# Nanobody design against a Campylobacter helveticus PemK/MazF toxin

The target is a PemK/MazF family toxin from a type II toxin-antitoxin system of Campylobacter helveticus, possibly a single domain of it.

Target sequence: MMVLSNEICKGDIYLIQFDPTIGDEIAKTRPAVILDNNYSNLELRIVVPITSWQDKFETWDWMLKLNANTLNGLAKDSAINCYQIKSISLERFVKKIGVVNPHTLKMINLIITSILLILFRS

Starting nanobody: QVQLQESGGGLVQAGGSLRLSCAASGQTSSIYNMGWFRQAPGKEREFVALIDFDDDATYYADSVQGRFTISRDNAETTVYLQMNSLKPEDTAVYYCAADARNAKNSGKLFSYWGQGTQVTVSS

In silico complex, binder last:
């Protein structure tokens, strides 16, 4: 049960197993957005996990709302958790379920950049 | 620790239906989700379906979408796979699998696996 490296593209959504985890690390098998196209040539991909939407996320600026549709394959309205960005093994990949549109990818990149750059504000 | 036991496999004609069951026992309150995989002779094990225990979201392999339905019984921690419009290419051993909190992972997908149940679809 192996997902082939050449099938995985930036903007895909895969079911990915995040366990084992420690502490506040996001867990279980869940959807995630793929952020890179095999940049390193290692059997790794950079991803951000997806969780079900909750109203409290309206004020959490690292959460990006993602409504379910036929292209993304999500079962319900969700949030992309950009703070839980991870580099993970292809062995964790279960199944491609869809894709996000280019606008969503741009928003993810902006949120991650904002998180990283805020550490340099005076 | 969790034990999984599949049942419901058998021989069926193409176009027919079967319902597989997977009963979980042990520390079942720790289960996040359960799913089904299958392995045909000479092929790698492949994903079939998954159900998330928190929100009941379901996911399917493209080859079974619209024909198979995964569901669960909250009271007994049992997961079902209703297989309709069966085809000869659905012939395989079907395995139940589960993810659980704090399970000791062997470096492979899913922490717990059943022993499998044979499904044979004749033409």
């Amino acid at each position: 049960m192996m997902v082939l490296s050449n099938e995985i593209c930036k903007g895909d959504i895969y079911l990915i197993q995040f366990d084992p985890t420690i502490g506040d690390e996001i867990a279980k098998t869940r959807p995630a957005v793929i952020l890179d196209n095999n940049y390193s040539n290692l059997e790794l991909r950079i991803v951000v996990p997806i969780t079900s939407w909750q109203d409290k996320f309206e004020t959490w600026d690292w959460m990006l709302k993602l409504n379910a549709n036929t292209l993304n394959g999500l079962a319900k309205d969700s949030a992309i958790n950009c703070y839980q960005i991870k580099s993970i093994s292809l062995e964790r990949f279960v199944k491609k379920i869809g894709v996000v549109n280019p606008h969503t990818l741009k928003m993810i990149n902006l949120i991650i950049t904002s998180i990283l750059l805020i550490l340099f504000r005076s | 620790q969790v034990q999984l036991q599949e049942s419901g496999g058998g021989l069926v004609q193409a176009g027919g239906s079967l319902r597989l069951s997977c009963a979980a026992s042990g520390q079942t309150s720790s289960i996040y989700n359960m799913g089904w995989f299958r392995q045909a002779p000479g092929k790698e094990r492949e994903f079939v379906a998954l159900i998330d225990f928190d929100d009941d979201a379901t996911y399917y392999a493209d080859s079974v979408q619209g024909r198979f339905t995964i569901s669960r019984d909250n009271a007994e921690t049992t997961v079902y796979l209703q297989m309709n419009s069966l085809k000869p290419e659905d012939t395989a051993v079907y395995y139940c699998a589960a993810d659980a909190r704090n399970a000791k992972n062997s470096g492979k997908l899913f922490s717990y696996w059943g022993q499998g149940t044979q499904v044979t679809v004749s033409s």

The target's site spans strand residues such as L15, Q17, T29, P31, V94, K95 and I97, loop residues such as M1, D19, K28 and K76, and the helical E91 and R92. Numbering is sequential along each chain, without an antibody scheme.

All structures and binding effects here are model predictions, and experiments could disagree. Each trial makes swaps in the baseline, the best nanobody so far.

## D52P

The binder's D52, in CDR2, forms a salt bridge with target K28. With D52P, predicted affinity falls sharply.

The variant has no reliable docked position. Proline removes the charge and constrains the backbone, and either could be responsible. The starting design remains the baseline.

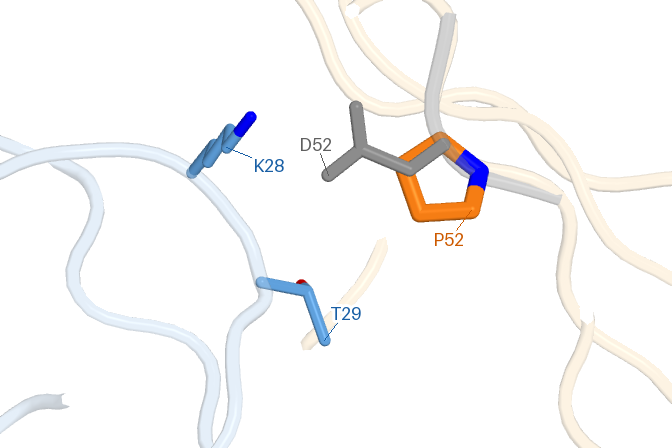
D52P overlaid on the baseline pose near target K28 and T29, with the old side chain gray, the new one orange and target residues blue. Dashes in these pictures mark polar contacts in a single prediction; only those that persist from model to model count as bonds in the text.

## D99E and S106T

In CDR3, D99 hydrogen-bonds to target Q17 and T29 and lies near the like-charged D19, while S106 has no steady contact. Carrying D99E and S106T, the binder is predicted to bind more readily.

E99 keeps those interactions, rests against target K28 and T29, and bonds to the T29 backbone. T106 stays uninvolved. Binder Y32 loses target A27, and binder F110 loses its backbone bond to Q17. Glutamate's longer reach is a plausible explanation, though neither swap is tested alone. Both enter the baseline.

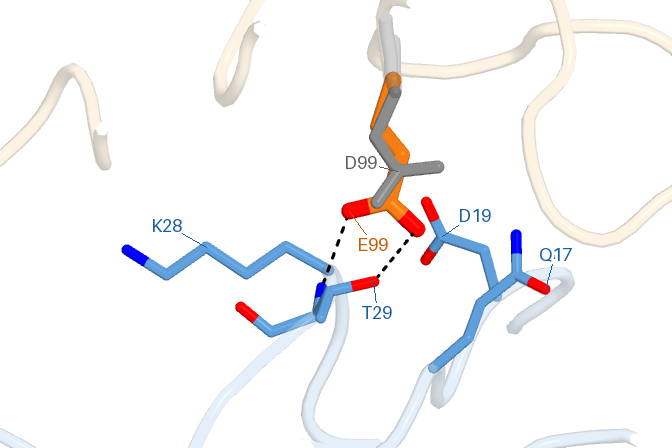
D99E with target Q17, D19, K28 and T29.

## D55N, Y59S, N105G and L109E

In CDR2, D55 hydrogen-bonds to target S52 and touches K76, and Y59 covers target L15, P31 and I97. In CDR3, N105 meets target P20, and L109 meets target M1, Q17, R92 and V94. The four swaps likely make a much looser binder.

No dependable complex emerges. The loss of nonpolar surface at binder positions 59 and 109 may contribute, but the effects cannot be separated. The baseline stays.

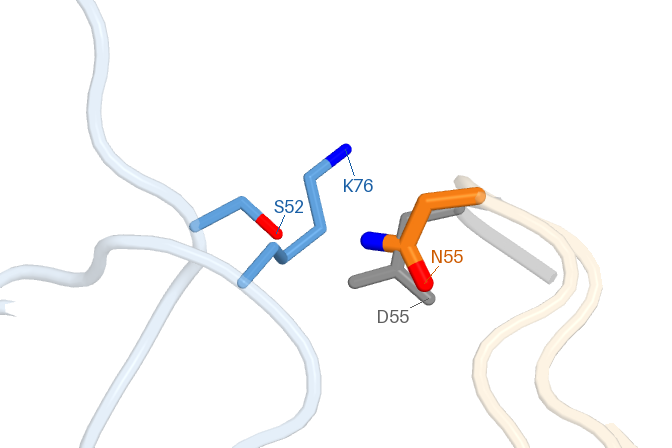
D55N overlaid on the baseline pose near target S52 and K76.

## N33E, L50Y, D54L and K108S

N33, in CDR1, hydrogen-bonds to the backbone of target T29, and L50, in CDR2, leans on the same residue. The binder's D54 pairs with target K28, and its K108 grazes target Q17. Together these swaps are predicted to strongly disfavor binding.

The binding position becomes uncertain. Leucine cannot keep the salt bridge, and the larger residues may crowd target T29, but no single cause is established. None is kept.

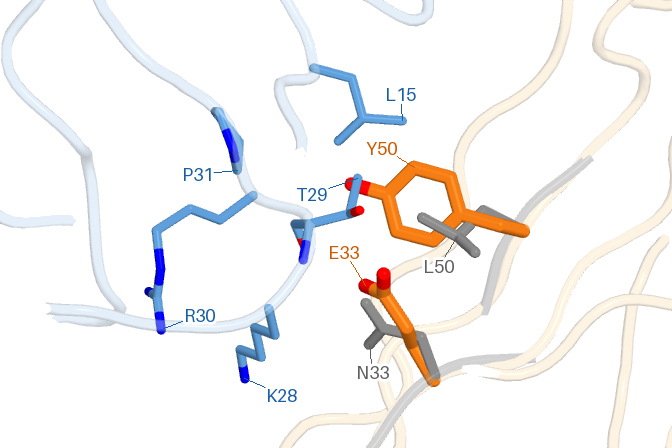
L50Y and N33E overlaid on the baseline pose near target L15, K28, T29, R30 and P31.

## Y59M

The ring of binder Y59 lies across target L15, P31 and I97. Predicted affinity with Y59M shows a steep decline from the baseline.

The variant does not dock convincingly. Methionine is nonpolar too, so this patch probably needs more than hydrophobicity, perhaps tyrosine's broad, rigid face. Y59 stays.

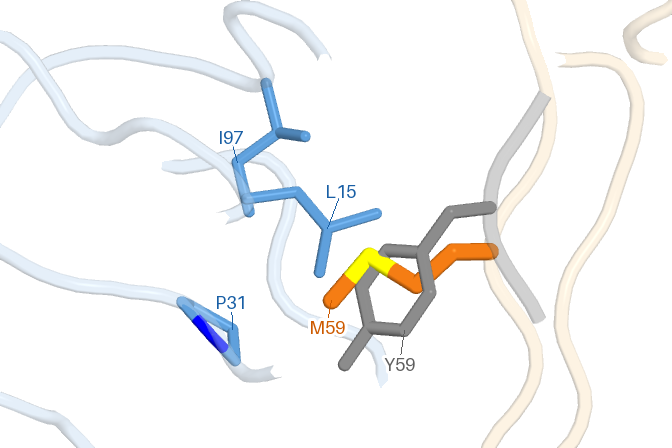
Y59M with target L15, P31 and I97.

## D55W

Binder D55 hydrogen-bonds to target S52 and sits against K76. Should the binder carry D55W, its affinity is expected to fall.

W55 touches target S52 and bonds to K76 through the backbone, but the hydrogen bond to S52 is gone. A small acid probably suits this polar spot beside a lysine better than a bulky ring does. The swap is dropped.

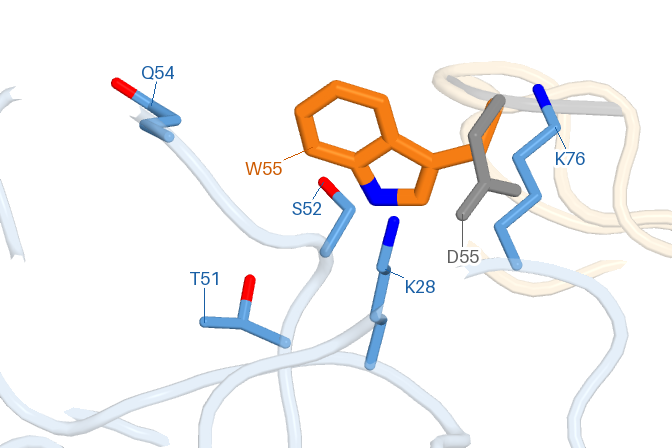
D55W with target K28, T51, S52, Q54 and K76.

## L109N

Binder L109 contacts target M1, Q17, R92 and V94. With L109N, the binder is predicted to bind about as before.

N109 makes only a backbone hydrogen bond with target Q17. Binder K108 gains contact with target E91, while binder E99 loses its bond to Q17. Gains and losses appear to cancel, and the baseline is unchanged.

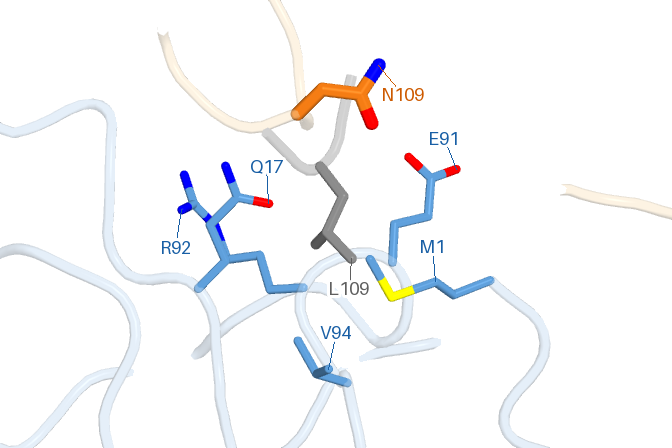
L109N with target M1, Q17, E91, R92 and V94.

## Y32L and D52N

Y32, in CDR1, hydrogen-bonds to target D19 and lies against D19 and K28. Binder D52 forms a salt bridge with that same lysine. The pair of swaps likely makes the binder far looser.

No trustworthy pose results. Leucine lacks the hydroxyl and asparagine lacks the charge, so either may weaken the hold on this target loop. Neither is kept.

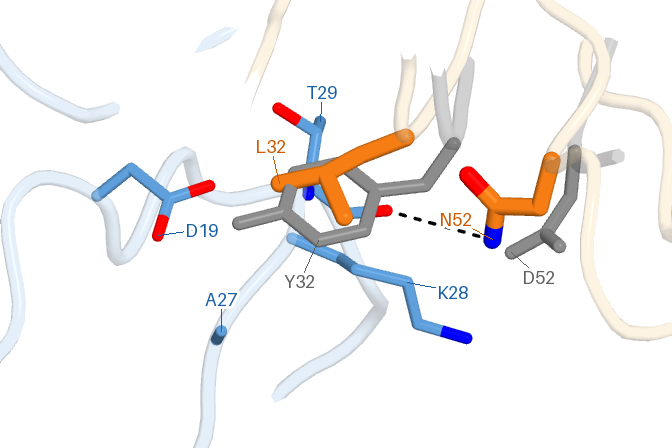
Y32L and D52N with target D19, A27, K28 and T29.

## A57F

A57, in CDR2, only brushes target A75. A57F is predicted to disfavor binding heavily.

F57 rests on target A75 and K76, and this added contact does not explain the drop. The position may simply suit a small side chain. Alanine stays.

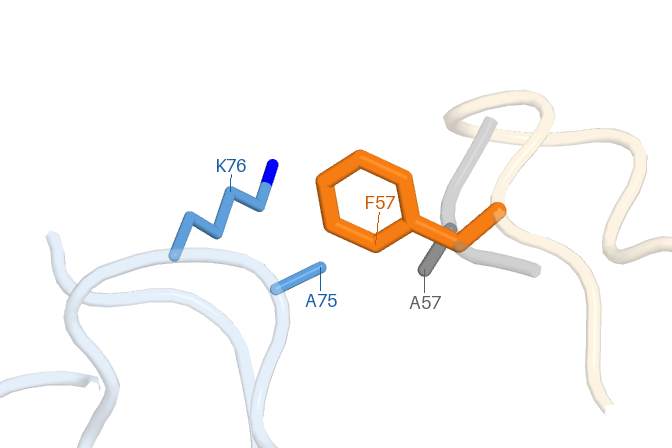
A57F with target A75 and K76.

## N33Y

Binder N33 hydrogen-bonds to the backbone of target T29. Computed affinity with N33Y drops far below the baseline.

The variant finds no well-defined placement. Tyrosine is probably too large to take over a close approach to the target backbone, and it is not kept.

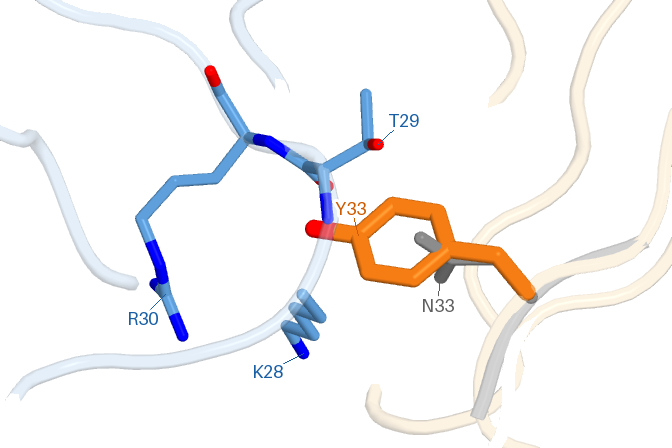
N33Y overlaid on the baseline pose near target K28, T29 and R30.

## Y32S and F110I

Binder Y32 bonds to target D19 and touches K28, while F110, in CDR3, lightly meets target Q17 and T29. Should the binder carry both swaps, its predicted affinity falls steeply.

The complex is no longer modelled with confidence. Serine has a hydroxyl but lacks tyrosine's reach and ring, although F110I could also be responsible. The baseline holds.

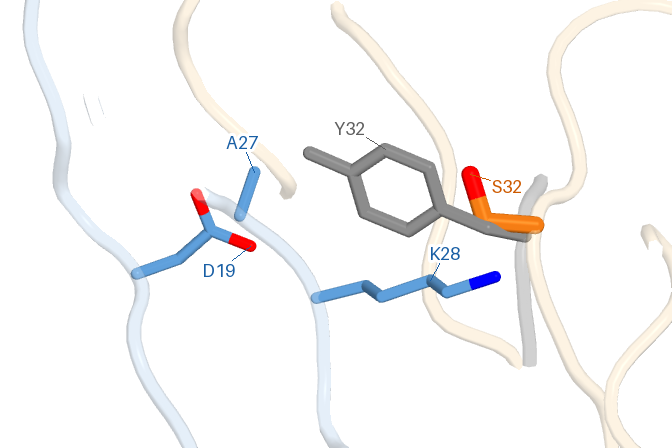
Y32S with target D19, A27 and K28.

## L109G

The baseline's L109 still sits against target M1, Q17, R92 and V94. With L109G, the binder is expected to bind more readily.

G109 hardly reaches target Q17, but binder K108 forms a salt bridge with target E91. Binder Y32 regains target A27 and binder F110 settles against Q17, while binder E99 loses its Q17 bond. Removing the side chain may let CDR3 adjust further than asparagine allows. L109G joins the baseline.

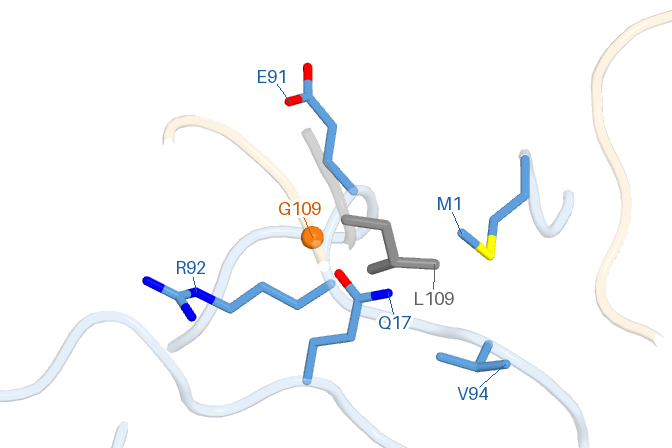
L109G with target M1, Q17, E91, R92 and V94.

## Y32E and L50P

Binder Y32 now touches target D19, A27 and K28 and bonds to D19, and binder L50 contacts target L15 and T29. These swaps likely make a far looser binder.

The nanobody shifts, with E32 only skimming target K28 and P50 skimming L15. Binder F47 loses target K95, and binder F110 loses Q17. Glutamate may be repelled by target D19, and proline may distort the binder's strand. Both are discarded.

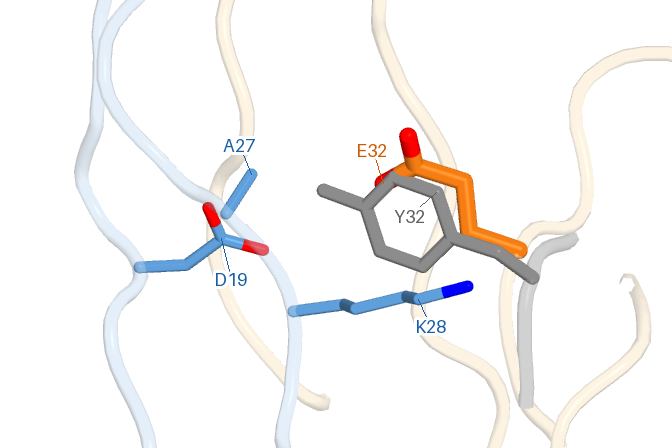
Y32E with target D19, A27 and K28.

## L50F, F53L, D54E and G109L

In CDR2, L50 touches target L15 and T29, F53 has no steady contact, and D54 pairs with target K28. In CDR3, G109 grazes target Q17. This combination is predicted to favor binding.

F50 and E54 keep their predecessors' partners, L53 makes no lasting contact, and L109 recovers target M1, Q17, R92 and V94. Binder A57 gains target K76, and binder Y59 reaches L74 and bonds to the A75 backbone. The binder's K108 bridge to E91 disappears, as do its Y32 contact with A27 and F110 packing against Q17.

Closer seating of CDR2 may explain the gain, but no swap can be credited individually. All four enter the baseline.

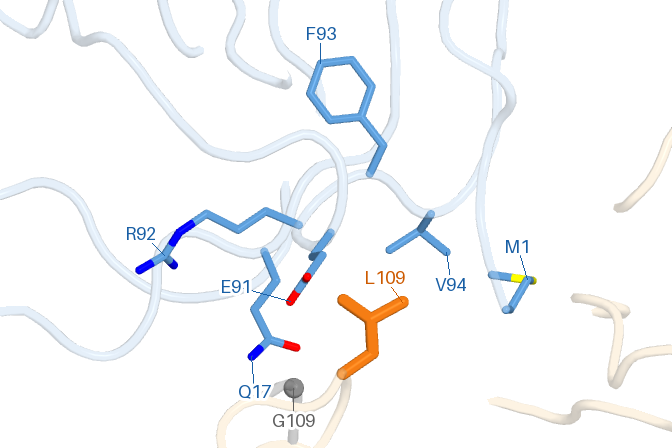
G109L with target M1, Q17, E91, R92, F93 and V94.

## Y32P, N33T, F50H and K108V

Binder Y32 and N33 hydrogen-bond to target D19 and the T29 backbone, respectively. Binder F50 touches target L15 and T29, and binder K108 brushes Q17. With the four swaps, modelled affinity declines from the baseline.

P32 and T33 touch target K28 without either hydrogen bond, while H50 and V108 keep the earlier contacts. Binder D52 and E99 gain packing against target K28 and D19, respectively, and binder D55 loses its packing against K76. The missing CDR1 bonds are a plausible cause. The swaps are not kept.

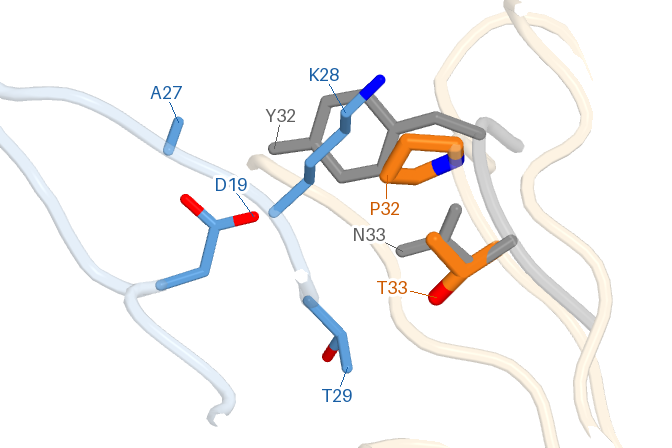
Y32P and N33T with target D19, A27, K28 and T29.

## The best design

The best design carries L50F, F53L, D54E, D99E and S106T, with leucine restored at 109. It is predicted to bind far better than the starting nanobody, through a confidently modelled interface.

Final nanobody: QVQLQESGGGLVQAGGSLRLSCAASGQTSSIYNMGWFRQAPGKEREFVAFIDLEDDATYYADSVQGRFTISRDNAETTVYLQMNSLKPEDTAVYYCAAEARNAKNTGKLFSYWGQGTQVTVSS

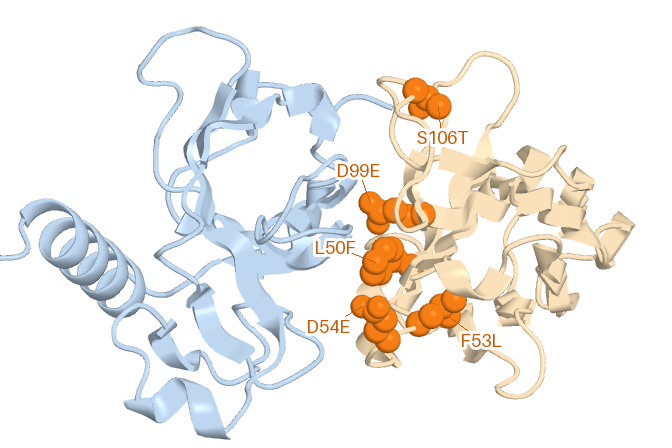
The whole final complex, with the target pale blue, the binder pale orange and side chains that differ from the start as orange spheres.

## What the target wants

The predictions favor acids at binder positions 52 and 54 around target K28, and glutamate at 99 reaching T29. They also favor binder Y32 against target D19, a compact N33 at the T29 backbone, and D55 between target S52 and K76. Of these, the preferences at 32, 54 and 99 rest on combined swaps.

Binder Y59 covers the target's nonpolar L15, P31 and I97, with leucine or phenylalanine nearby at 50. In the framework, F37 meets target M1, F47 meets V94, and D62 pairs with K95, though none of these is varied. Binder position 109 is adaptable: leucine supplies direct packing, while glycine appears to let K108 reach target E91.

The predictions argue against large aromatics at binder positions 33, 55 and 57, proline at 52, and giving up either tyrosine at 32 or 59.